Scientist: How does a binder cover a patch of largely greasy helix surface while also accommodating the charged side chains at its edge? That is the problem posed by this site on a PIN domain-containing protein from Chamaesiphon.

The target sequence is: MKILIDAQCFLWWFVEPDRLSAPTIAAISDETNSIWFSVASVCELTIKVSLGTLSLPEPIDSYLASRMKKLRAQFLDIRADQVLKLAMLPLDRFDLILLTQARVEGMTLVTANPDLADRDVEILLNESDEGNTQRMSVSQRARSELASSKSLNR

The starting design, a 76-residue minibinder with two helices, is: NEKEEEEKYDKKVVKQGMSVVPEWLEAVEEIEEAAEKGDGDDSKEELEELVIELLEKLNTFLKKLAKIIKRKMANN

The two are predicted to dock like this:
Amino acid sequence: MKILIDAQCFLWWFVEPDRLSAPTIAAISDETNSIWFSVASVCELTIKVSLGTLSLPEPIDSYLASRMKKLRAQFLDIRADQVLKLAMLPLDRFDLILLTQARVEGMTLVTANPDLADRDVEILLNESDEGNTQRMSVSQRARSELASSKSLNR
Amino acid sequence: NEKEEEEKYDKKVVKQGMSVVPEWLEAVEEIEEAAEKGDGDDSKEELEELVIELLEKLNTFLKKLAKIIKRKMANN
């Protein structure tokens, strides 16, 4: 199957793999699956590096090139009309662009955001903990943490 | 040599794109604040034109960055 991986799961694969669930690891490790990474996620990572909320061990172009090659990942290009939508979205809603892309391309979206749902998109939710606590939406939690800290601390 | 010129270009592209991001984020915040205050249509229209201009710069940056990454993936 074709999987579209979100930026958070992409980073965790290399930096904190223990935060990926077994189904997520299985999907990424399966060589019969094709792995796609969106230019919208490149934009998201660029923003986080610019704000200082994400630190990479090398420049973003070199970092992404080496890691995408290790994953055998392919770029999912972004259309100009989708870039215009980036301007209209809050910083924590780039997942909505990924959802649209997954629907159009017939991809399974691998995401850490438990609040994403679409009738036409297969979603593989990365559940890091089988918690007994009521889960807040990832976008709701990210928005709250952004507002209080003025940075994305993930 | 060609490799050094390529790396120089790559660093320039990344640096220039990184400067666009703070400007874009500030423009989006100003539009959101203007919408909450109910500012006049002229203020909102001017801010929207600024956001569109910065988005065109962001789109150009993302296209160039994607090309650089694709090239580096193929060469390594």
């Amino acid at each position: 199957m074709k999987i579209l991986i979100d930026a958070q799961c992409f980073l965790w694969w290399f930096v904190e793999p223990d935060r990926l669930s077994a189904p997520t690891i299985a999907a990424i490790s399966d060589e019969t699956n094709s792995i796609w990474f969106s230019v919208a996620s490149v934009c998201e990572l660029t923003i986080k590096v610019s704000l200082g909320t994400l630190s990479l061990p090398e420049p973003i172009d070199s970092y992404l090139a080496s890691r995408m090659k290790k994953l055998r990942a392919q770029f999912l290009d972004i259309r100009a009309d989708q870039v215009l939508k980036l301007a209209m979205l809050p910083l924590d809603r780039f997942d909505l662009i990924l959802l649209t892309q997954a629907r159009v391309e017939g991809m399974t979206l691998v995401t850490a955001n438990p609040d994403l749902a679409d009738r036409d998109v297969e979603i593989l939710l990365n559940e890091s903990d089988e918690g007994n606590t009521q889960r807040m939406s990832v976008s709701q939690r990210a928005r709250s943490e952004l507002a209080s800290s003025k940075s994305l601390n993930r | 040599n060609e490799k050094e010129e390529e790396e120089k270009y790559d660093k320039k592209v990344v640096k220039q794109g990184m400067s666009v991001v703070p400007e874009w984020l500030e423009a989006v915040e100003e539009i959101e604040e203007a919408a909450e205050k109910g500012d006049g249509d002229d203020s909102k229209e001017e801010l929207e034109e600024l956001v569109i201009e910065l988005l065109e710069k962001l789109n150009t940056f993302l296209k160039k960055l994607a090309k650089i990454i694709k090239r580096k993936m193929a060469n390594n």

Colleague: Every structure and verdict here comes from computation, with no measured affinity behind it. Each step mutates the running best and is judged against it.

Scientist: The first step is V21T. In helix 1 of the binder, V21 rests against the target's I47 and S50. Does the mutation strengthen or weaken the modelled complex?

Colleague: It weakens it greatly, and the binder can no longer be placed with confidence. Threonine is about the size of valine, so the likely cost is burying a hydroxyl where a methyl group sat.

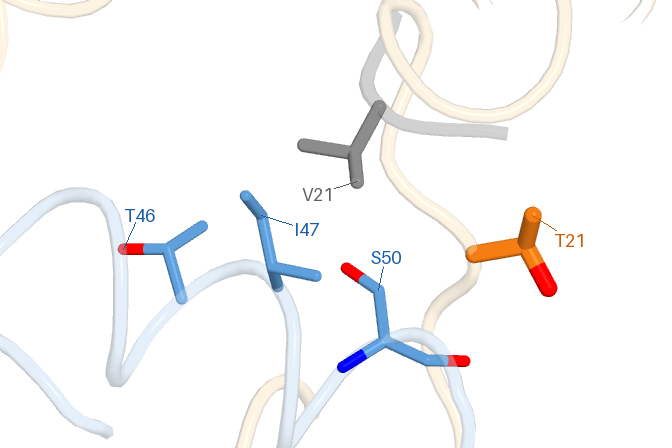
V21T laid onto the earlier design's pose, with the old side chain gray, the new one orange, and target residues T46, I47 and S50 blue. The close-ups each come from a single predicted structure, whose polar contacts are dashed; the text goes by what most predictions agree on, which may be fewer bonds.

Scientist: In helix 2, I68 lies against the target's D61. Is I68Y predicted to strengthen or weaken binding?

Colleague: It is predicted to weaken it sharply. No reliable arrangement emerges, so I can only suggest that the long aromatic side chain fits poorly in isoleucine's space.

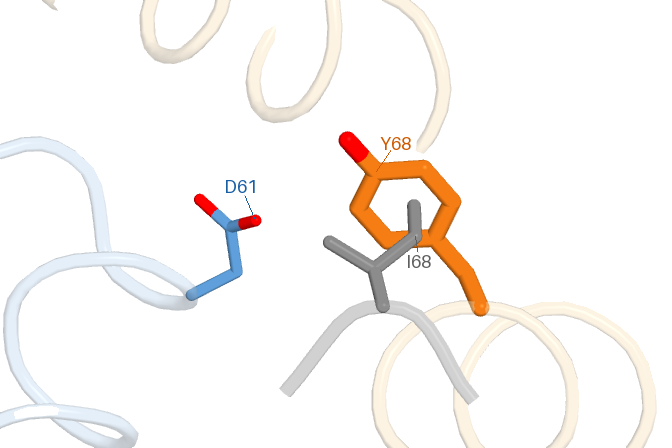
I68Y beside target residue D61.

Scientist: The binder's L65 touches the target's V42 and D61. Would L65F count as affinity maturation?

Colleague: No, it erodes predicted affinity badly, leaving the binding geometry uncertain. Both residues are hydrophobic, which points to the ring's size or shape as the trouble.

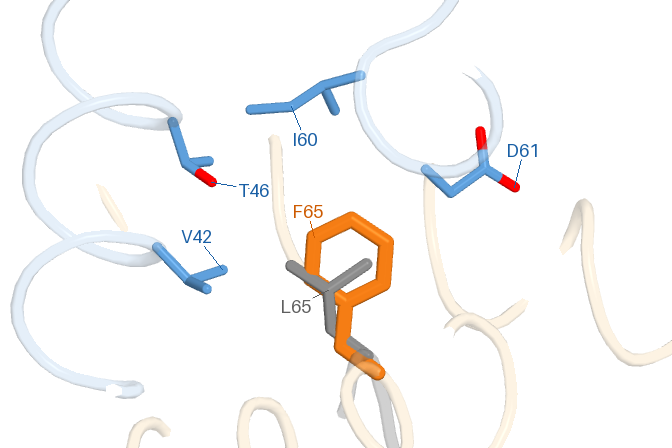
L65F with target residues V42, T46, I60 and D61.

Scientist: The binder's K70 leans on the target's F75 and forms a salt bridge with its D77. Does K70R make a better or a worse binder?

Colleague: Neither; it stays comparable in the predictions, so lysine remains. Arginine keeps both interactions, and apparently one long, positive side chain serves as well as the other.

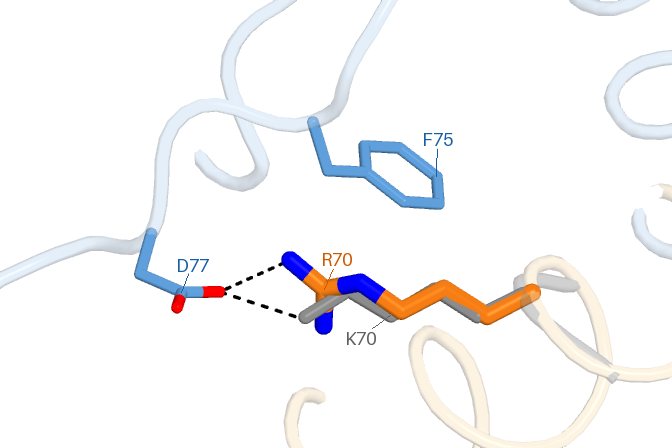
K70R near target residues F75 and D77.

Scientist: Back to I68, the binder residue against the target's D61. Would I68Q outcompete the running best?

Colleague: No, it is expected to lose heavily, and there is no trustworthy pose to inspect. Glutamine could in principle hydrogen-bond to aspartate, as could tyrosine, yet both fail. Isoleucine's compact, nonpolar bulk may be what matters.

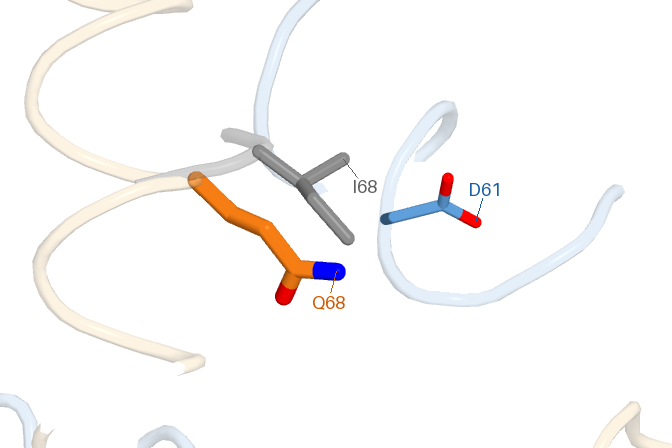
I68Q laid onto the earlier design's pose, beside target residue D61.

Scientist: K70Q removes the charge from the binder lysine that meets the target's F75 and D77. Does that strengthen or weaken the computed complex?

Colleague: It does neither. Glutamine still lies against F75, but the salt bridge is gone, suggesting that this charge pair contributes little. The starting design remains the running best.

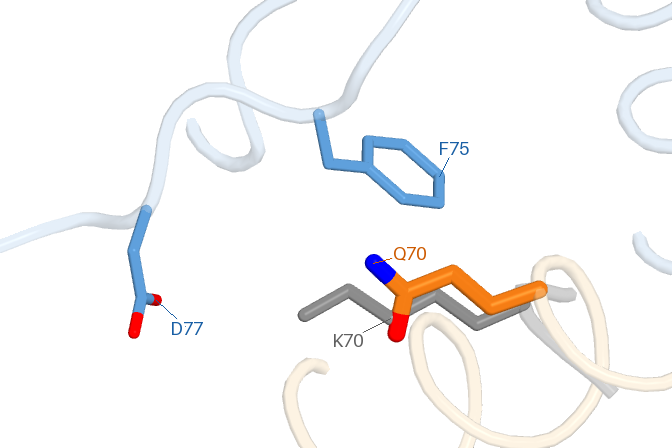
K70Q with target residues F75 and D77.

Scientist: P22, in the binder's helix 1, has no steady contact with the target. Is P22K predicted to strengthen or weaken binding?

Colleague: It is predicted to strengthen it, and becomes the running best. The lysine only grazes the target's S50, while the binder's L25 gains contact with the target's I47. Proline lacks the backbone NH needed for helical hydrogen bonding, so replacing it probably lets the helix settle better.

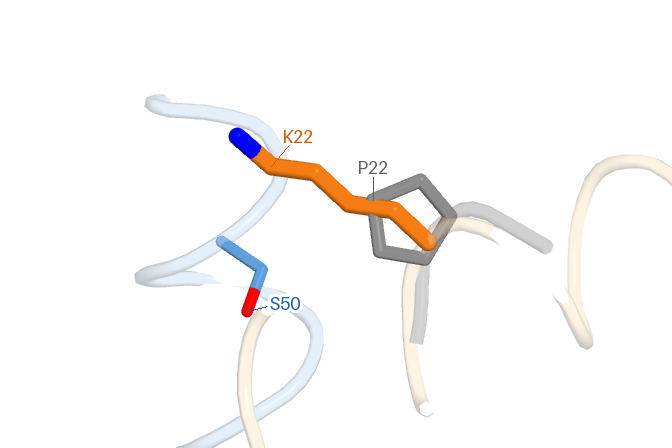
P22K near target residue S50.

Scientist: E48, in helix 2, also lacks a steady target contact. Would E48F mature the binder's affinity?

Colleague: No, predicted affinity stays flat, and the mutation is dropped. Phenylalanine finds no lasting partner either; added hydrophobic surface presumably helps only if it reaches the target.

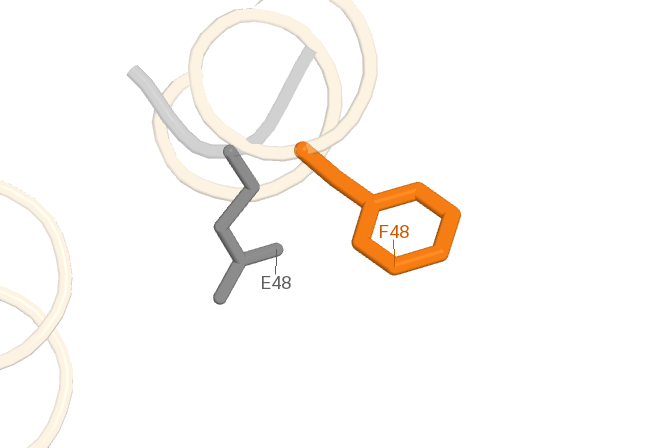
E48F, with no target residue close enough to be drawn.

Scientist: The binder's L62 sits against the target's V39 and C43. Is the binder better or worse with L62Q?

Colleague: Far worse, by prediction, with no dependable placement on the target. A polar amide in this nonpolar patch would likely give up its hydrogen bonds to water without finding replacements.

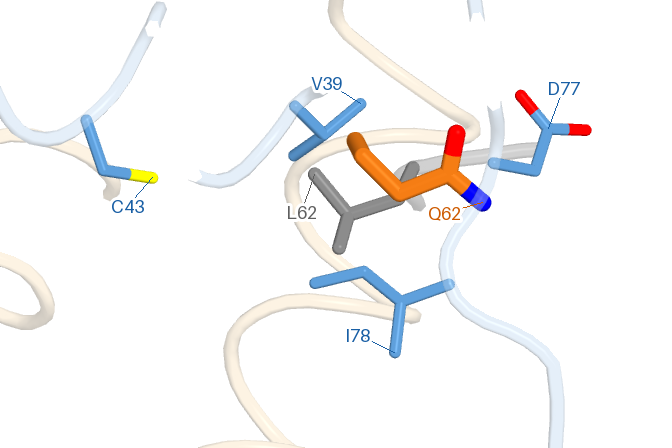
L62Q with target residues V39, C43, D77 and I78.

Scientist: The binder's L25 now contacts the target's I47 and L51. Would L25I outcompete the running best?

Colleague: Yes, in the predictions it plausibly would, so P22K/L25I is carried forward. Isoleucine touches the same residues, and the contacts alone do not explain the gain. Branching closer to the backbone may give a snugger fit.

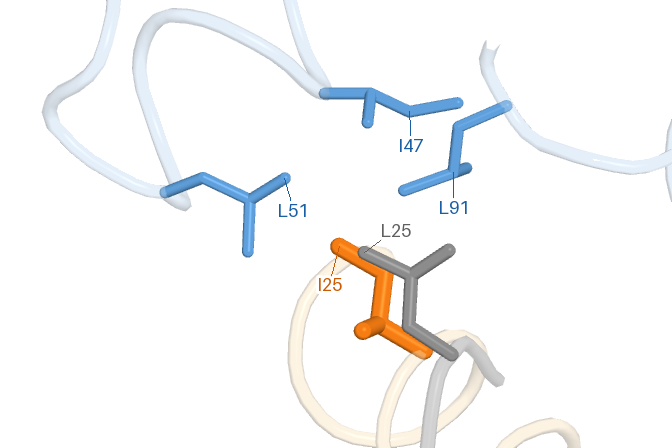
L25I among target residues I47, L51 and L91.

Scientist: I25F puts a ring in place of that isoleucine, against the target's I47 and L51. Does it strengthen or weaken the modelled complex?

Colleague: It weakens it. Phenylalanine keeps both partners, and the binder's M73 gains a backbone hydrogen bond to the target's K69. However, the binder's W24 and L55 lose the target's L91 and A87, respectively. The ring may be wedging neighbouring surfaces apart.

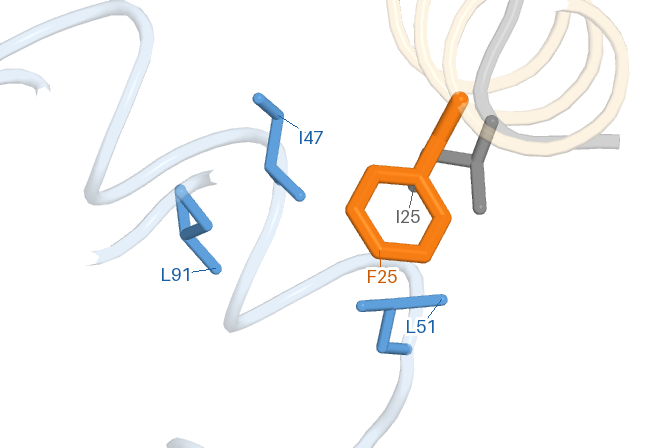
I25F among target residues I47, L51 and L91.

Scientist: And I25M, replacing the same isoleucine against the same pair? Is it predicted to strengthen or weaken binding?

Colleague: It is predicted to weaken it, so I25 stays. Methionine holds the target's I47 but loses L51. Contacts shuffle near the binder's C-terminus, while its W24 and N59 lose the target's L91 and V83. A flexible, unbranched chain seems to fill this spot less well.

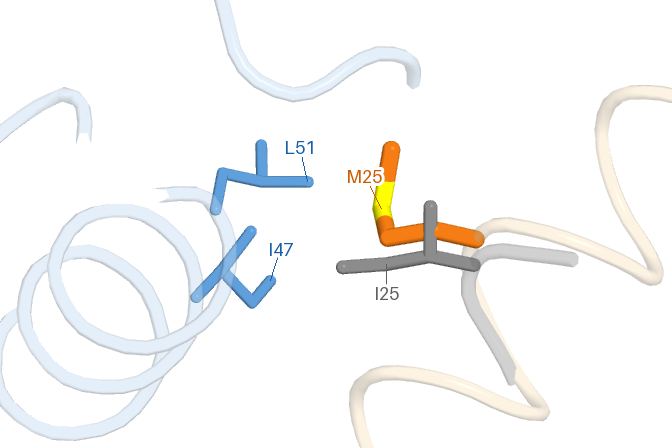
I25M with target residues I47 and L51.

Scientist: Next door, the binder's W24 spreads over the target's I47, L86, A87 and L91. Would W24Y be an affinity-maturing change?

Colleague: Yes, it matures predicted affinity, making P22K/W24Y/L25I the running best. Tyrosine keeps L91 and hydrogen-bonds to the backbone of L86. The binder's V28, L55 and K72 also gain packing against the target's L91, L86 and D61, respectively. The smaller ring probably allows closer seating while its hydroxyl supplies an anchor.

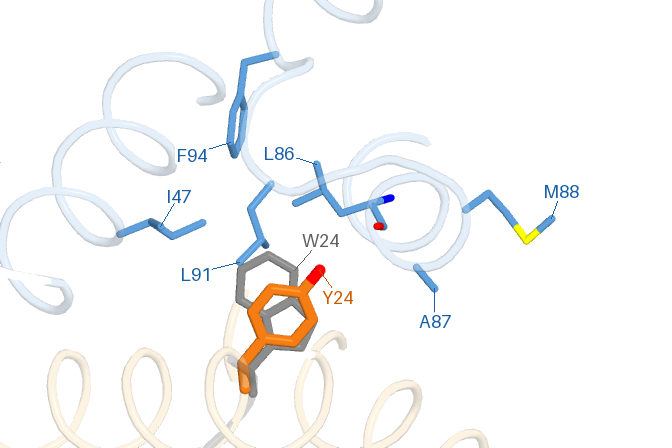
W24Y with target residues I47, L86, A87, M88, L91 and F94.

Scientist: Near the end of helix 2, M73 touches the target's A65 and M68 and makes a backbone hydrogen bond to its K69. Does M73E give a better or a worse binder?

Colleague: A much worse one, as computed. Glutamate lies against M68 and K69 but forms no salt bridge. The binder's K70 also loses its bridge to the target's D77, and its K72 loses the target's A65. The nearby lysine apparently cannot compensate for putting a charge on a hydrophobic contact.

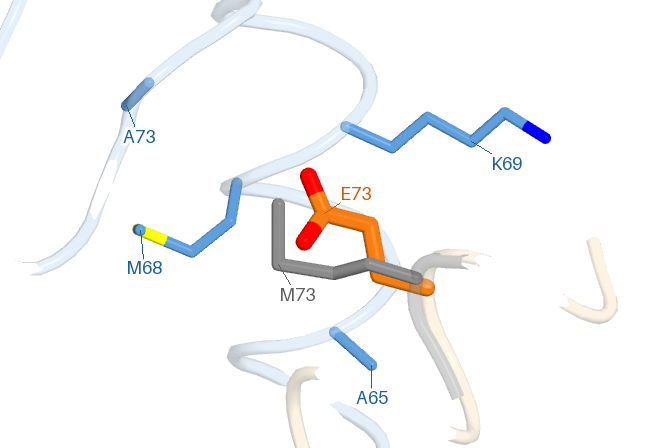
M73E with target residues A65, M68, K69 and A73.

Scientist: The binder's E56 only brushes the target's L84. Would the charge reversal E56K outcompete the running best?

Colleague: Plausibly not; their predictions look evenly matched, and glutamate stays. Lysine makes the same glancing contact, though the binder's I25 loses a contact it now has with the target's L91. Charge seems to matter little at this rim position.

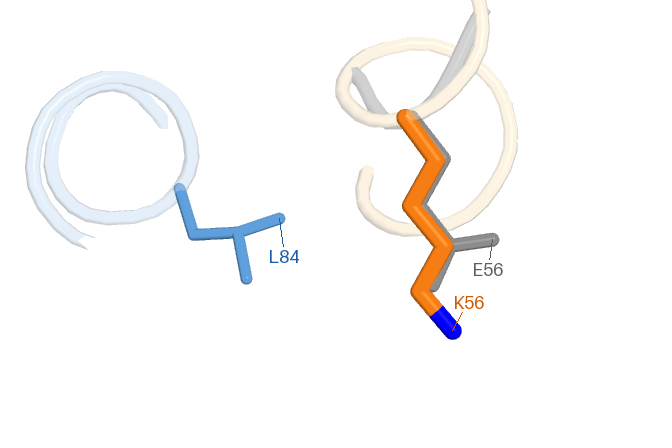
E56K beside target residue L84.

Scientist: In the middle of helix 2, L58 meets the target's C43. Does L58H strengthen or weaken the predicted complex?

Colleague: It weakens it severely. Histidine contacts the target's I47 instead. The binder's V21 picks up the target's S50, but its Y24 loses the hydrogen bond to the target's backbone, and its L55 loses the target's L84 and L86. The polar ring likely disturbs the surrounding fit.

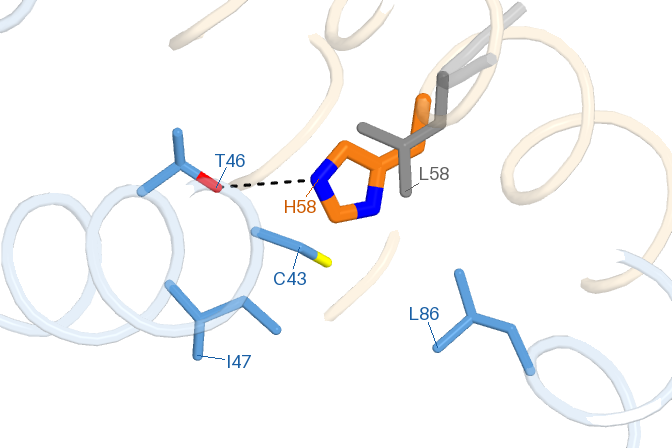
L58H with target residues C43, T46, I47 and L86.

Scientist: The binder's A66 touches the target's F75. Is A66V predicted to strengthen or weaken binding?

Colleague: Neither; predicted binding stays about the same, so alanine is kept. Valine reaches the target's V39 as well as F75. Meanwhile the binder's L65 and K72 lose packing against the target's V42 and D61, and its K70 loses the salt bridge. Gains and losses may cancel.

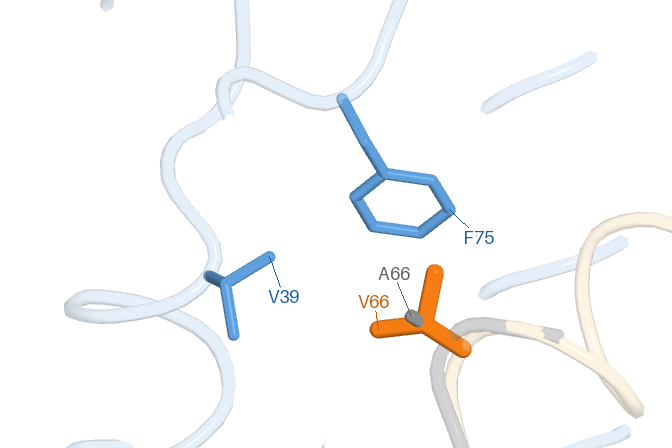
A66V with target residues V39 and F75.

Scientist: Which design comes out best overall?

Colleague: P22K/W24Y/L25I, which is predicted to bind far better than the start and has a confidently modelled interface.

Its sequence is: NEKEEEEKYDKKVVKQGMSVVKEYIEAVEEIEEAAEKGDGDDSKEELEELVIELLEKLNTFLKKLAKIIKRKMANN

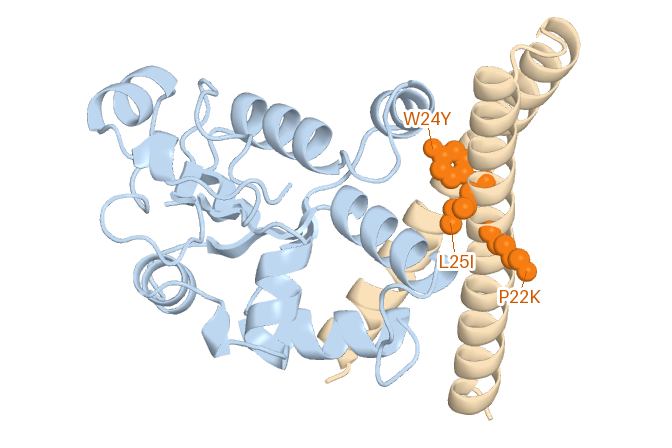
The whole final complex, with the target pale blue, the binder pale orange, and the side chains of P22K/W24Y/L25I as orange spheres.

Scientist: So what does this target want from a binder?

Colleague: The predictions favor a closely fitted hydrophobic face. On the binder's helix 2, that means leucines at 58, 62 and 65 over the target's V39, V42 and C43, isoleucine at 68 beside its D61, and methionine at 73 against its A65 and M68. The binder's M18, L55, I69 and K72 also make broad contact, although no step tests them.

On helix 1, they favor compact, branched side chains, valine at 21 and isoleucine at 25, around the target's I47. Tyrosine is preferred to tryptophan at 24, where it can hydrogen-bond to the target's backbone, and lysine to proline at 22, probably for the sake of the helix.

They argue against polar or charged replacements at binder positions 21, 58, 62, 68 and 73, aromatic rings at 25, 65 and 68, and methionine at 25. Positions 48, 56, 66 and 70 tolerate the mutations tried but gain nothing, so fitting the hydrophobic face is expected to matter more than adjusting the charges around it.